# An antibody Fv against a helix, loop and strand of a Spo0A homolog

The binder covered a patch of a stage 0 sporulation protein A homolog from Eubacteriales, made up of a helix, the acidic loop after it, the next strand and the nearby N-terminus. All structures and binding outcomes here were computed, not measured.

Target: MYNVALIDNDIKCLEYMSRLLEGNEHITSLTCFQQRDGYLEELQKGNIHIAFIRLGSPGLHGFSLAKATRKVSPVTRIVFLASADSHAVIAFEERASGYLVLPVKQKRLDEVVENIMKRDLWRRGGLPE

Starting Fv: VH: EVQLVQSGAEVKKPGESLKISCKGSGYMFALFLVGWVRQMPGKGLEWMGIIDPFNSDTRYSPSFQGQVTISADKSISTAYLQWSSLKASDTAMYYCARVKRKFNAMLFWGQGTLVTVSS VL: DIQMTQSPSSLSASVGDRVTITCRASQSISNYLNWYQQKPGKAPKLLIYAASLLRSGVPSRFSGSGSGTDFTLTISSLQPEDFATYYCQQTYDEPFTFGQGTKVEVK

This is the structural model for those sequences.
Amino acid sequence: MYNVALIDNDIKCLEYMSRLLEGNEHITSLTCFQQRDGYLEELQKGNIHIAFIRLGSPGLHGFSLAKATRKVSPVTRIVFLASADSHAVIAFEERASGYLVLPVKQKRLDEVVENIMKRDLWRRGGLPE
Amino acid sequence: EVQLVQSGAEVKKPGESLKISCKGSGYMFALFLVGWVRQMPGKGLEWMGIIDPFNSDTRYSPSFQGQVTISADKSISTAYLQWSSLKASDTAMYYCARVKRKFNAMLFWGQGTLVTVSS
Amino acid sequence: DIQMTQSPSSLSASVGDRVTITCRASQSISNYLNWYQQKPGKAPKLLIYAASLLRSGVPSRFSGSGSGTDFTLTISSLQPEDFATYYCQQTYDEPFTFGQGTKVEVK
């Protein structure tokens, strides 16, 4: 069960992605942010499990925000969102838990959450991989 | 902190109109569904309907279709429940809630608005 | 409309008791069932959704089980703050009907 943050300064993308995230049974709480400061304040409370961070959006600085996230809450999983026409390339050397190309389908979002959940259970249960 | 703050108690006569409000704060209101629930005095909970404040898409329980109007003004983060002509049988507590799309779970509730309709 | 029948309508219990409340749907609703707690003069509070998924912050003494038509809410060791009325709600098909409620009272 996950508390999730979604950070994007584009209100249309926030609406689109919030519908999909609200459609996932393993997400117990969703909080949306258009600005990094509000997100970082919430992150400091220590109860965000997964952060979906928009890349390639002017003024948001998603890569810098991901770095700040790792510093404040190293246990928070990071999933990047990028446009198909963005210069932000999928293959970062950061150990992101997932990467989604807009527009995102419900099935693809659910797969990313499932993969995170599977890996979390693996770590706790000590199961061989 | 996610909060839903409802308008104050109302005492009305049959035939009068009424519009009660539900103001969301601590979250981006337009992005989340708002549901309405009636509880008649001493009775259980009744699902009235739901609205998506982003596009005003609205659905009603058949028992309430045509009896009330559910609406929202996302610019002031507020949902509304409205009667054009109140009846004594409308006497009840009315709750709004923020609804999770999967399973339609009502996660955050307003404090309720007591509506009393008597001659 | 899908009818939801709770059993019992009320019960008396002591702190520490194991409490079981059942909810029966008039047709299969898969796992589209939510449980709420309501104390007098207060708004309802979501405990469980999807029949068995515990809301964050709800004590682990609460559990839900069932699928199809028969569902159970269990409180493993009743605490003083658990005296309340409990409602199930199906969300398989609109209108999203509630059960009539089960009042848990001090014995």

HC and LC denote the antibody's heavy and light chains, each numbered sequentially. The heavy chain faced the target's helix (around Glu15), loop (around Glu25) and strand (around Leu30), while the light chain reached the loop and target Met1. Each step was compared with the running best.

## The two flanks and the central strand

Step 1 combined HC F54W with LC L53H, and the predicted effect was positive. In CDR-H2, Phe54 had rested against target Glu15, and the larger tryptophan also reached Ile11. In CDR-L2, histidine kept the leucine's contact with target Met1 and added packing and a hydrogen bond with Glu25. Either gain could have helped, and both mutations entered the running best.

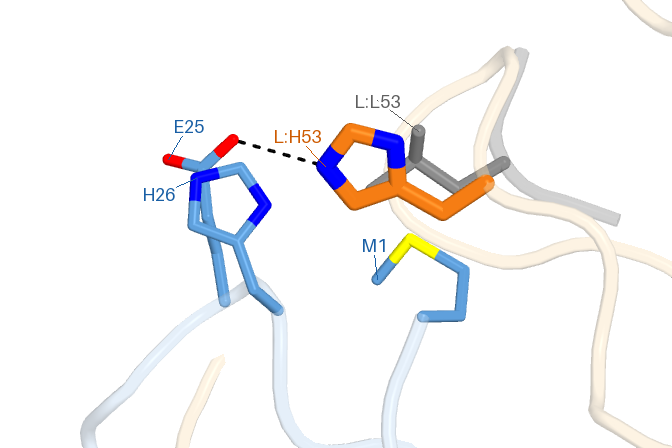
LC L53H near target Met1, Glu25 and His26, with the old side chain gray, the new one orange and target residues blue. In every panel, a dashed line is a polar contact in that particular model; the text follows the consensus of the predictions, so the two can differ.

Step 2, HC R98N with HC F103D, was far inferior by the score. In CDR-H3, Arg98 had hydrogen-bonded to the backbone of target Leu30, and Phe103 had lain against Glu25. The variant could not be placed reliably, so any explanation is an inference: asparagine may have been too short, and aspartate may have been repelled by the glutamate.

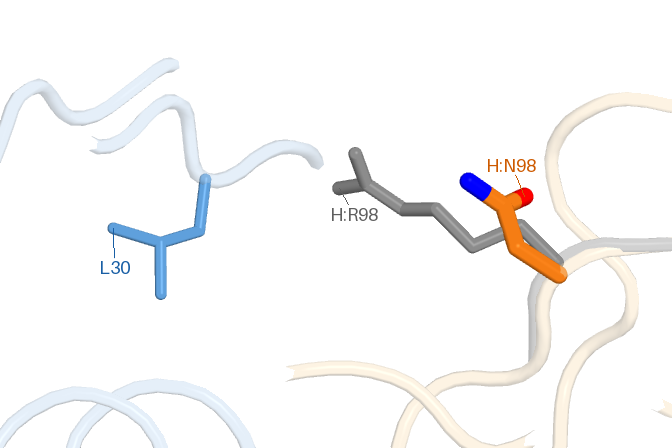
HC R98N near target Leu30, with the variant laid onto the earlier design's pose.

HC W54S and LC H53R, in step 3, had a strongly negative predicted effect. No dependable binding geometry emerged. Serine lacked the broad ring that had covered target Ile11 and Glu15. Arginine could in principle pair with target Glu25, but it might have fitted less well than the compact histidine.

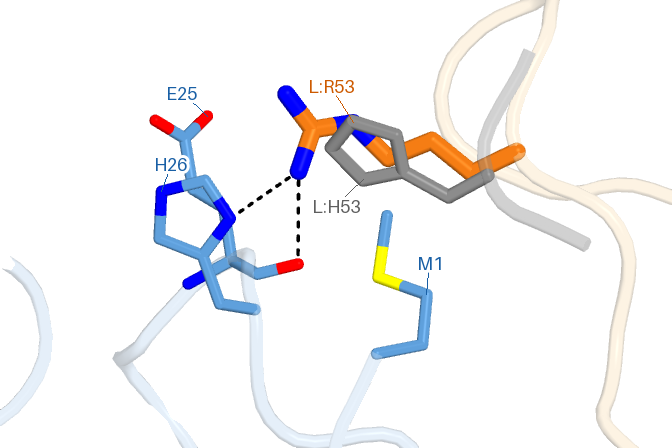
LC H53R beside target Met1, Glu25 and His26.

## CDR-H3 and the surrounding loops

Step 4 paired HC K100Y with HC F103S and came out far inferior by the score, with its placement uncertain. Lys100 had hydrogen-bonded to the backbone of target Glu22, Asn24 and Ile27. A lysine's ammonium group suits such a cluster of carbonyls at a helix end, and tyrosine could hardly reproduce that arrangement. Serine also removed the ring beside target Glu25.

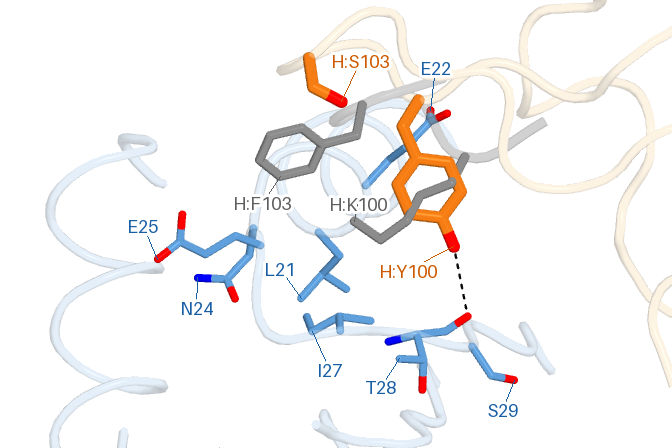
HC K100Y and F103S among target Leu21, Glu22, Asn24, Glu25, Ile27, Thr28 and Ser29.

For HC L31P with HC F103N, in step 5, the predicted effect was again strongly negative. Leu31 in CDR-H1 had nestled against target Leu14, Glu15 and Cys32. Proline might have shortened that reach or bent the loop, while asparagine replaced the nonpolar ring at HC 103. The model did not settle on a convincing complex.

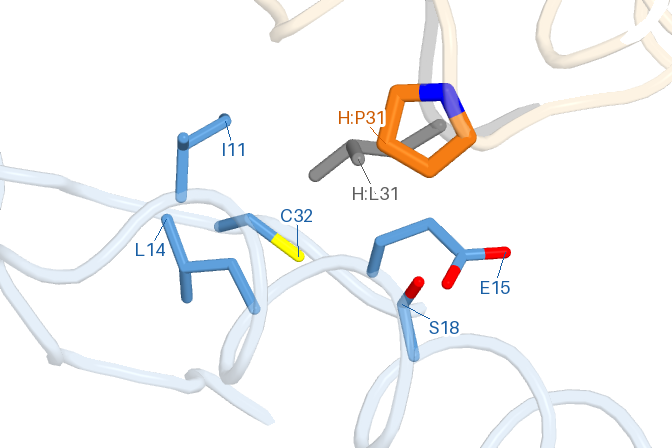
HC L31P, laid onto the earlier design's pose, near target Ile11, Leu14, Glu15, Ser18 and Cys32.

Step 6 introduced HC F108Y and LC S56N, and was superior by the score. Tyr108 in CDR-H3 only grazed target Ser29, as the phenylalanine had. Asn56 in CDR-L2 kept the serine's hydrogen bond to target Asn3. These unchanged contacts did not explain the gain. Both mutations were carried forward.

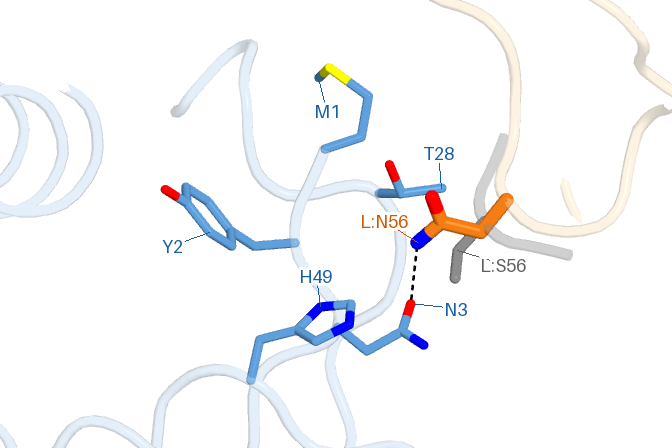
LC S56N near target Met1, Tyr2, Asn3, Thr28 and His49.

HC K102L with HC L107H gave step 7 a large negative predicted effect and no trustworthy pose. Lys102 had made a backbone-to-backbone hydrogen bond with target Glu22 and lain along Gly23, Asn24 and Glu25. Leucine could still offer that backbone bond, but it had no positive charge for this acidic loop. Leu107 had only brushed target Thr28, so the histidine's part was unclear.

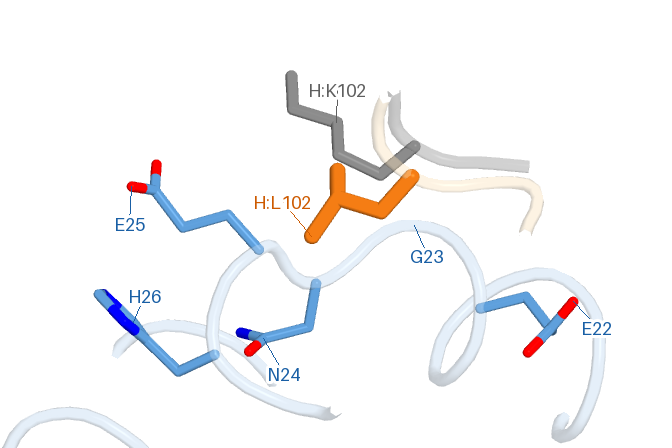
HC K102L along target Glu22 to His26, with the variant laid onto the earlier design's pose.

In step 8, HC W54Y with HC F103N proved far inferior by the score, and its position on the target was unresolved. Tyrosine stayed aromatic but might have covered target Ile11 and Glu15 less fully. Since the similar phenylalanine had given a defined interface at the start, suspicion fell more on the loss of HC Phe103, although that mutation was never tested alone.

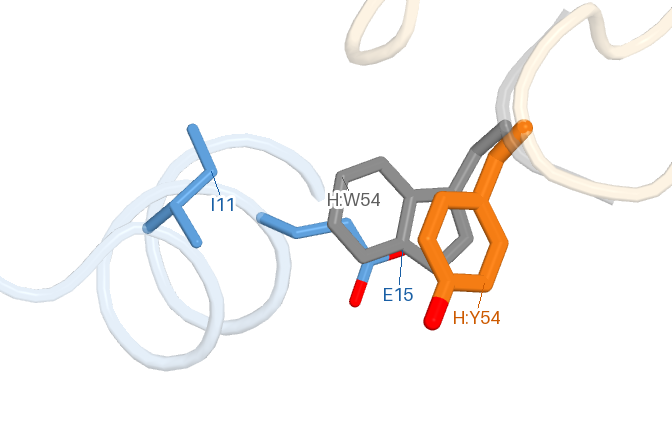
HC W54Y near target Ile11 and Glu15, with the variant laid onto the earlier design's pose.

## The light-chain framework and the helix face

Step 9 joined HC F32V to LC Y49K, with a strongly negative predicted effect. Phe32 in CDR-H1 had spanned target Glu22, Leu30 and Cys32, a gap that valine was probably too small to fill. Framework Tyr49 had leaned on target Met1 and hydrogen-bonded to the Glu25 backbone, and lysine may have suited the methionine poorly. No reliable pose was available to check either idea.

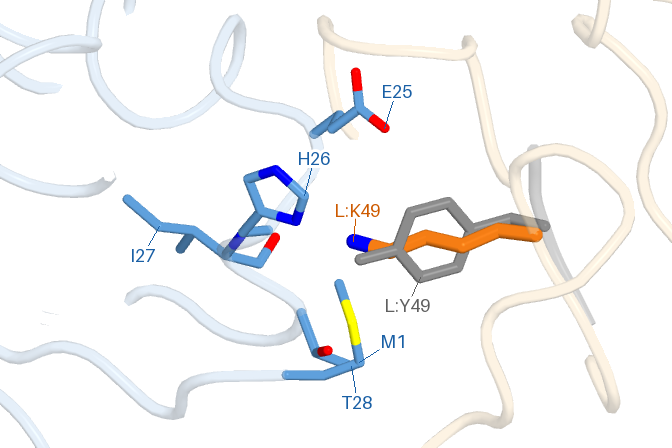
LC Y49K, laid onto the earlier design's pose, near target Met1 and Glu25 to Thr28.

Step 10, HC R101H with LC L54E, was inferior by the score. Arg101 had packed against target Arg19 and Glu22, despite sharing the former's charge. Histidine eased that proximity of like charges but touched only Glu22. LC 54 stayed in marginal contact with target Met1. Elsewhere, LC Tyr49 gained packing on target Glu25 and HC Lys102 lost it on Asn24. The lost contacts may have outweighed any electrostatic relief.

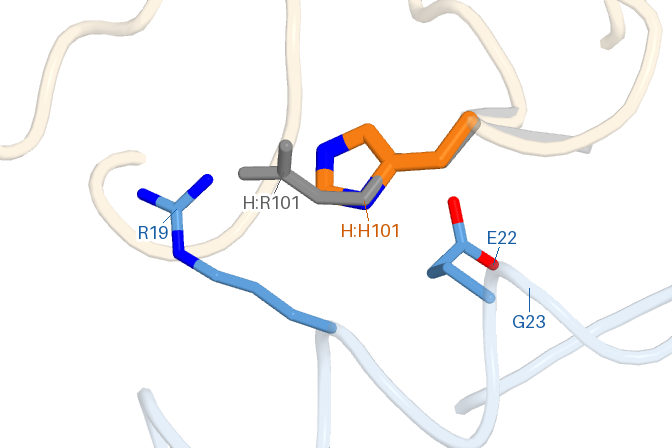
HC R101H beside target Arg19, Glu22 and Gly23.

The predicted effect of step 11, HC M28I with LC Y49S, was strongly negative, and the binding mode was left in doubt. Flexible Met28 in CDR-H1 had fitted against target Leu14, Cys32 and Gln34, where branched isoleucine might not follow. Serine offered little surface to target Met1.

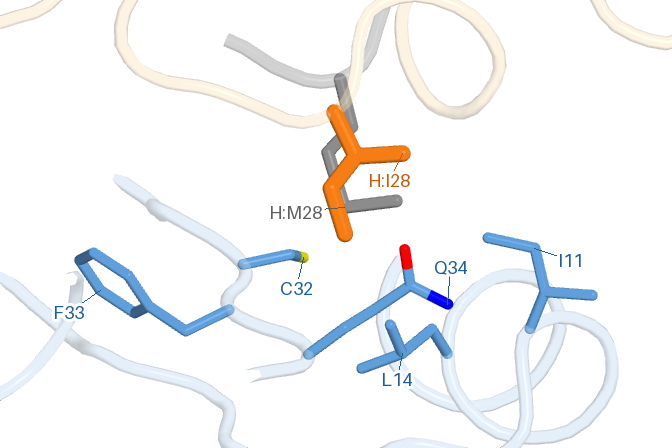
HC M28I near target Ile11, Leu14, Cys32, Phe33 and Gln34.

Step 12 tried HC L107I with LC Y49F and was inferior by the score. Ile107, like the leucine, scarcely met target Thr28. Phe49 packed on target Met1 and Thr28 but lacked the hydroxyl for bonding to the Glu25 backbone, and LC His53 lost its packing on Glu25. These shifts may have contributed, but the two mutations could not be separated.

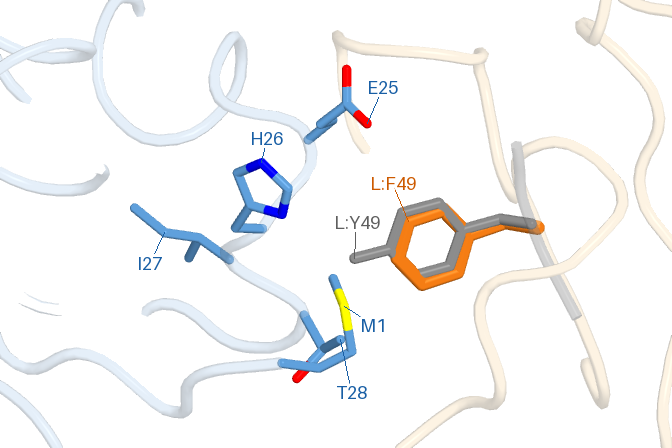
LC Y49F near target Met1 and Glu25 to Thr28.

With HC R101L and HC L107F, step 13 was far inferior by the score and yielded no credible docking. Leucine, like histidine before it, lacked the arginine's length and full positive charge beside target Glu22. Phenylalanine might also have crowded the space near target Thr28.

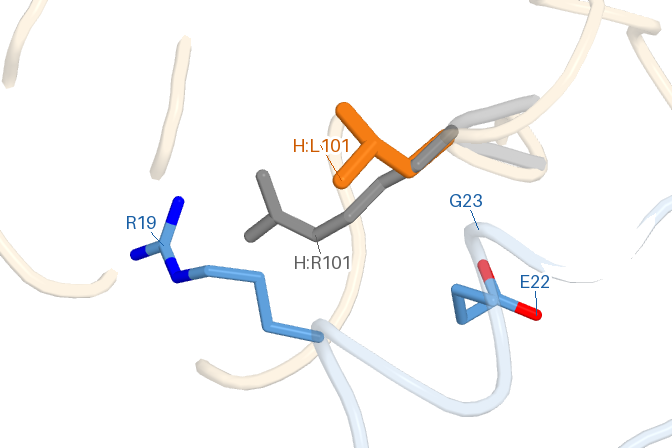
HC R101L near target Arg19, Glu22 and Gly23, with the variant laid onto the earlier design's pose.

Step 14 combined HC A30Q with LC Y49L, and the predicted effect was positive. Ala30 in CDR-H1 had made no lasting target contact, whereas glutamine just reached Ile11, and HC Trp54 gained packing on target Lys12. Leu49 gave up the hydrogen bond to the target's Glu25 backbone and only skimmed Met1 and Thr28. That bond was therefore dispensable here, and the gain may have come from the helix side. Both mutations were kept.

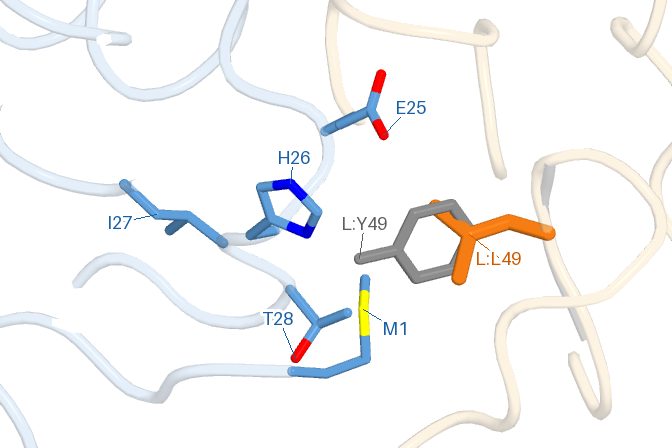
LC Y49L near target Met1 and Glu25 to Thr28.

## The assembled interface

The design from step 14 was the overall best, far superior to the start by the score and with a confidently modelled interface. It carried HC A30Q, F54W and F108Y, with LC Y49L, L53H and S56N.

Final Fv: VH: EVQLVQSGAEVKKPGESLKISCKGSGYMFQLFLVGWVRQMPGKGLEWMGIIDPWNSDTRYSPSFQGQVTISADKSISTAYLQWSSLKASDTAMYYCARVKRKFNAMLYWGQGTLVTVSS VL: DIQMTQSPSSLSASVGDRVTITCRASQSISNYLNWYQQKPGKAPKLLILAASHLRNGVPSRFSGSGSGTDFTLTISSLQPEDFATYYCQQTYDEPFTFGQGTKVEVK

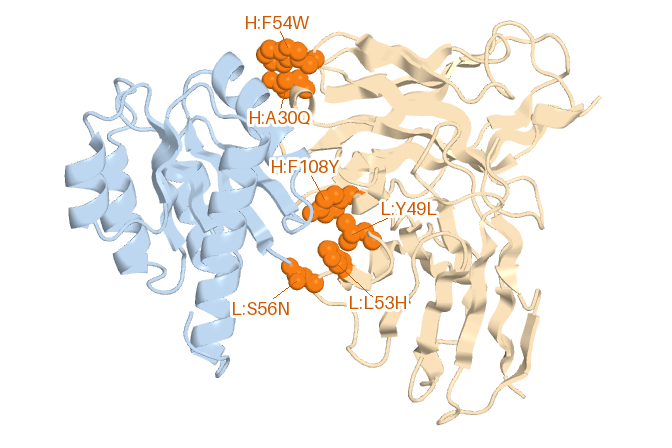
The final complex, with the target pale blue, the binder pale orange and side chains that differ from the start as orange spheres.

Although mutations always came in pairs, the predictions favored a consistent pattern. The target's helix and strand suited nonpolar HC Met28, Leu31 and Phe32 around Leu14, Leu30 and Cys32, with broad HC Trp54 over Ile11, Lys12 and Glu15. In CDR-H3, the favored residues were long and basic: Arg98 and Lys100 for target backbone hydrogen bonds, and Arg101 and Lys102 along the helix end and acidic loop, with aromatic Phe103 against Glu25. Near target Met1, polar LC His53 and Asn56 were favored, and leucine was accepted at LC 49.

The predictions argued against designs that shrank the CDR-H1 side chains at HC 31 and 32, removed CDR-H3's positive charges, put a small polar residue at HC 103 or replaced HC Leu107.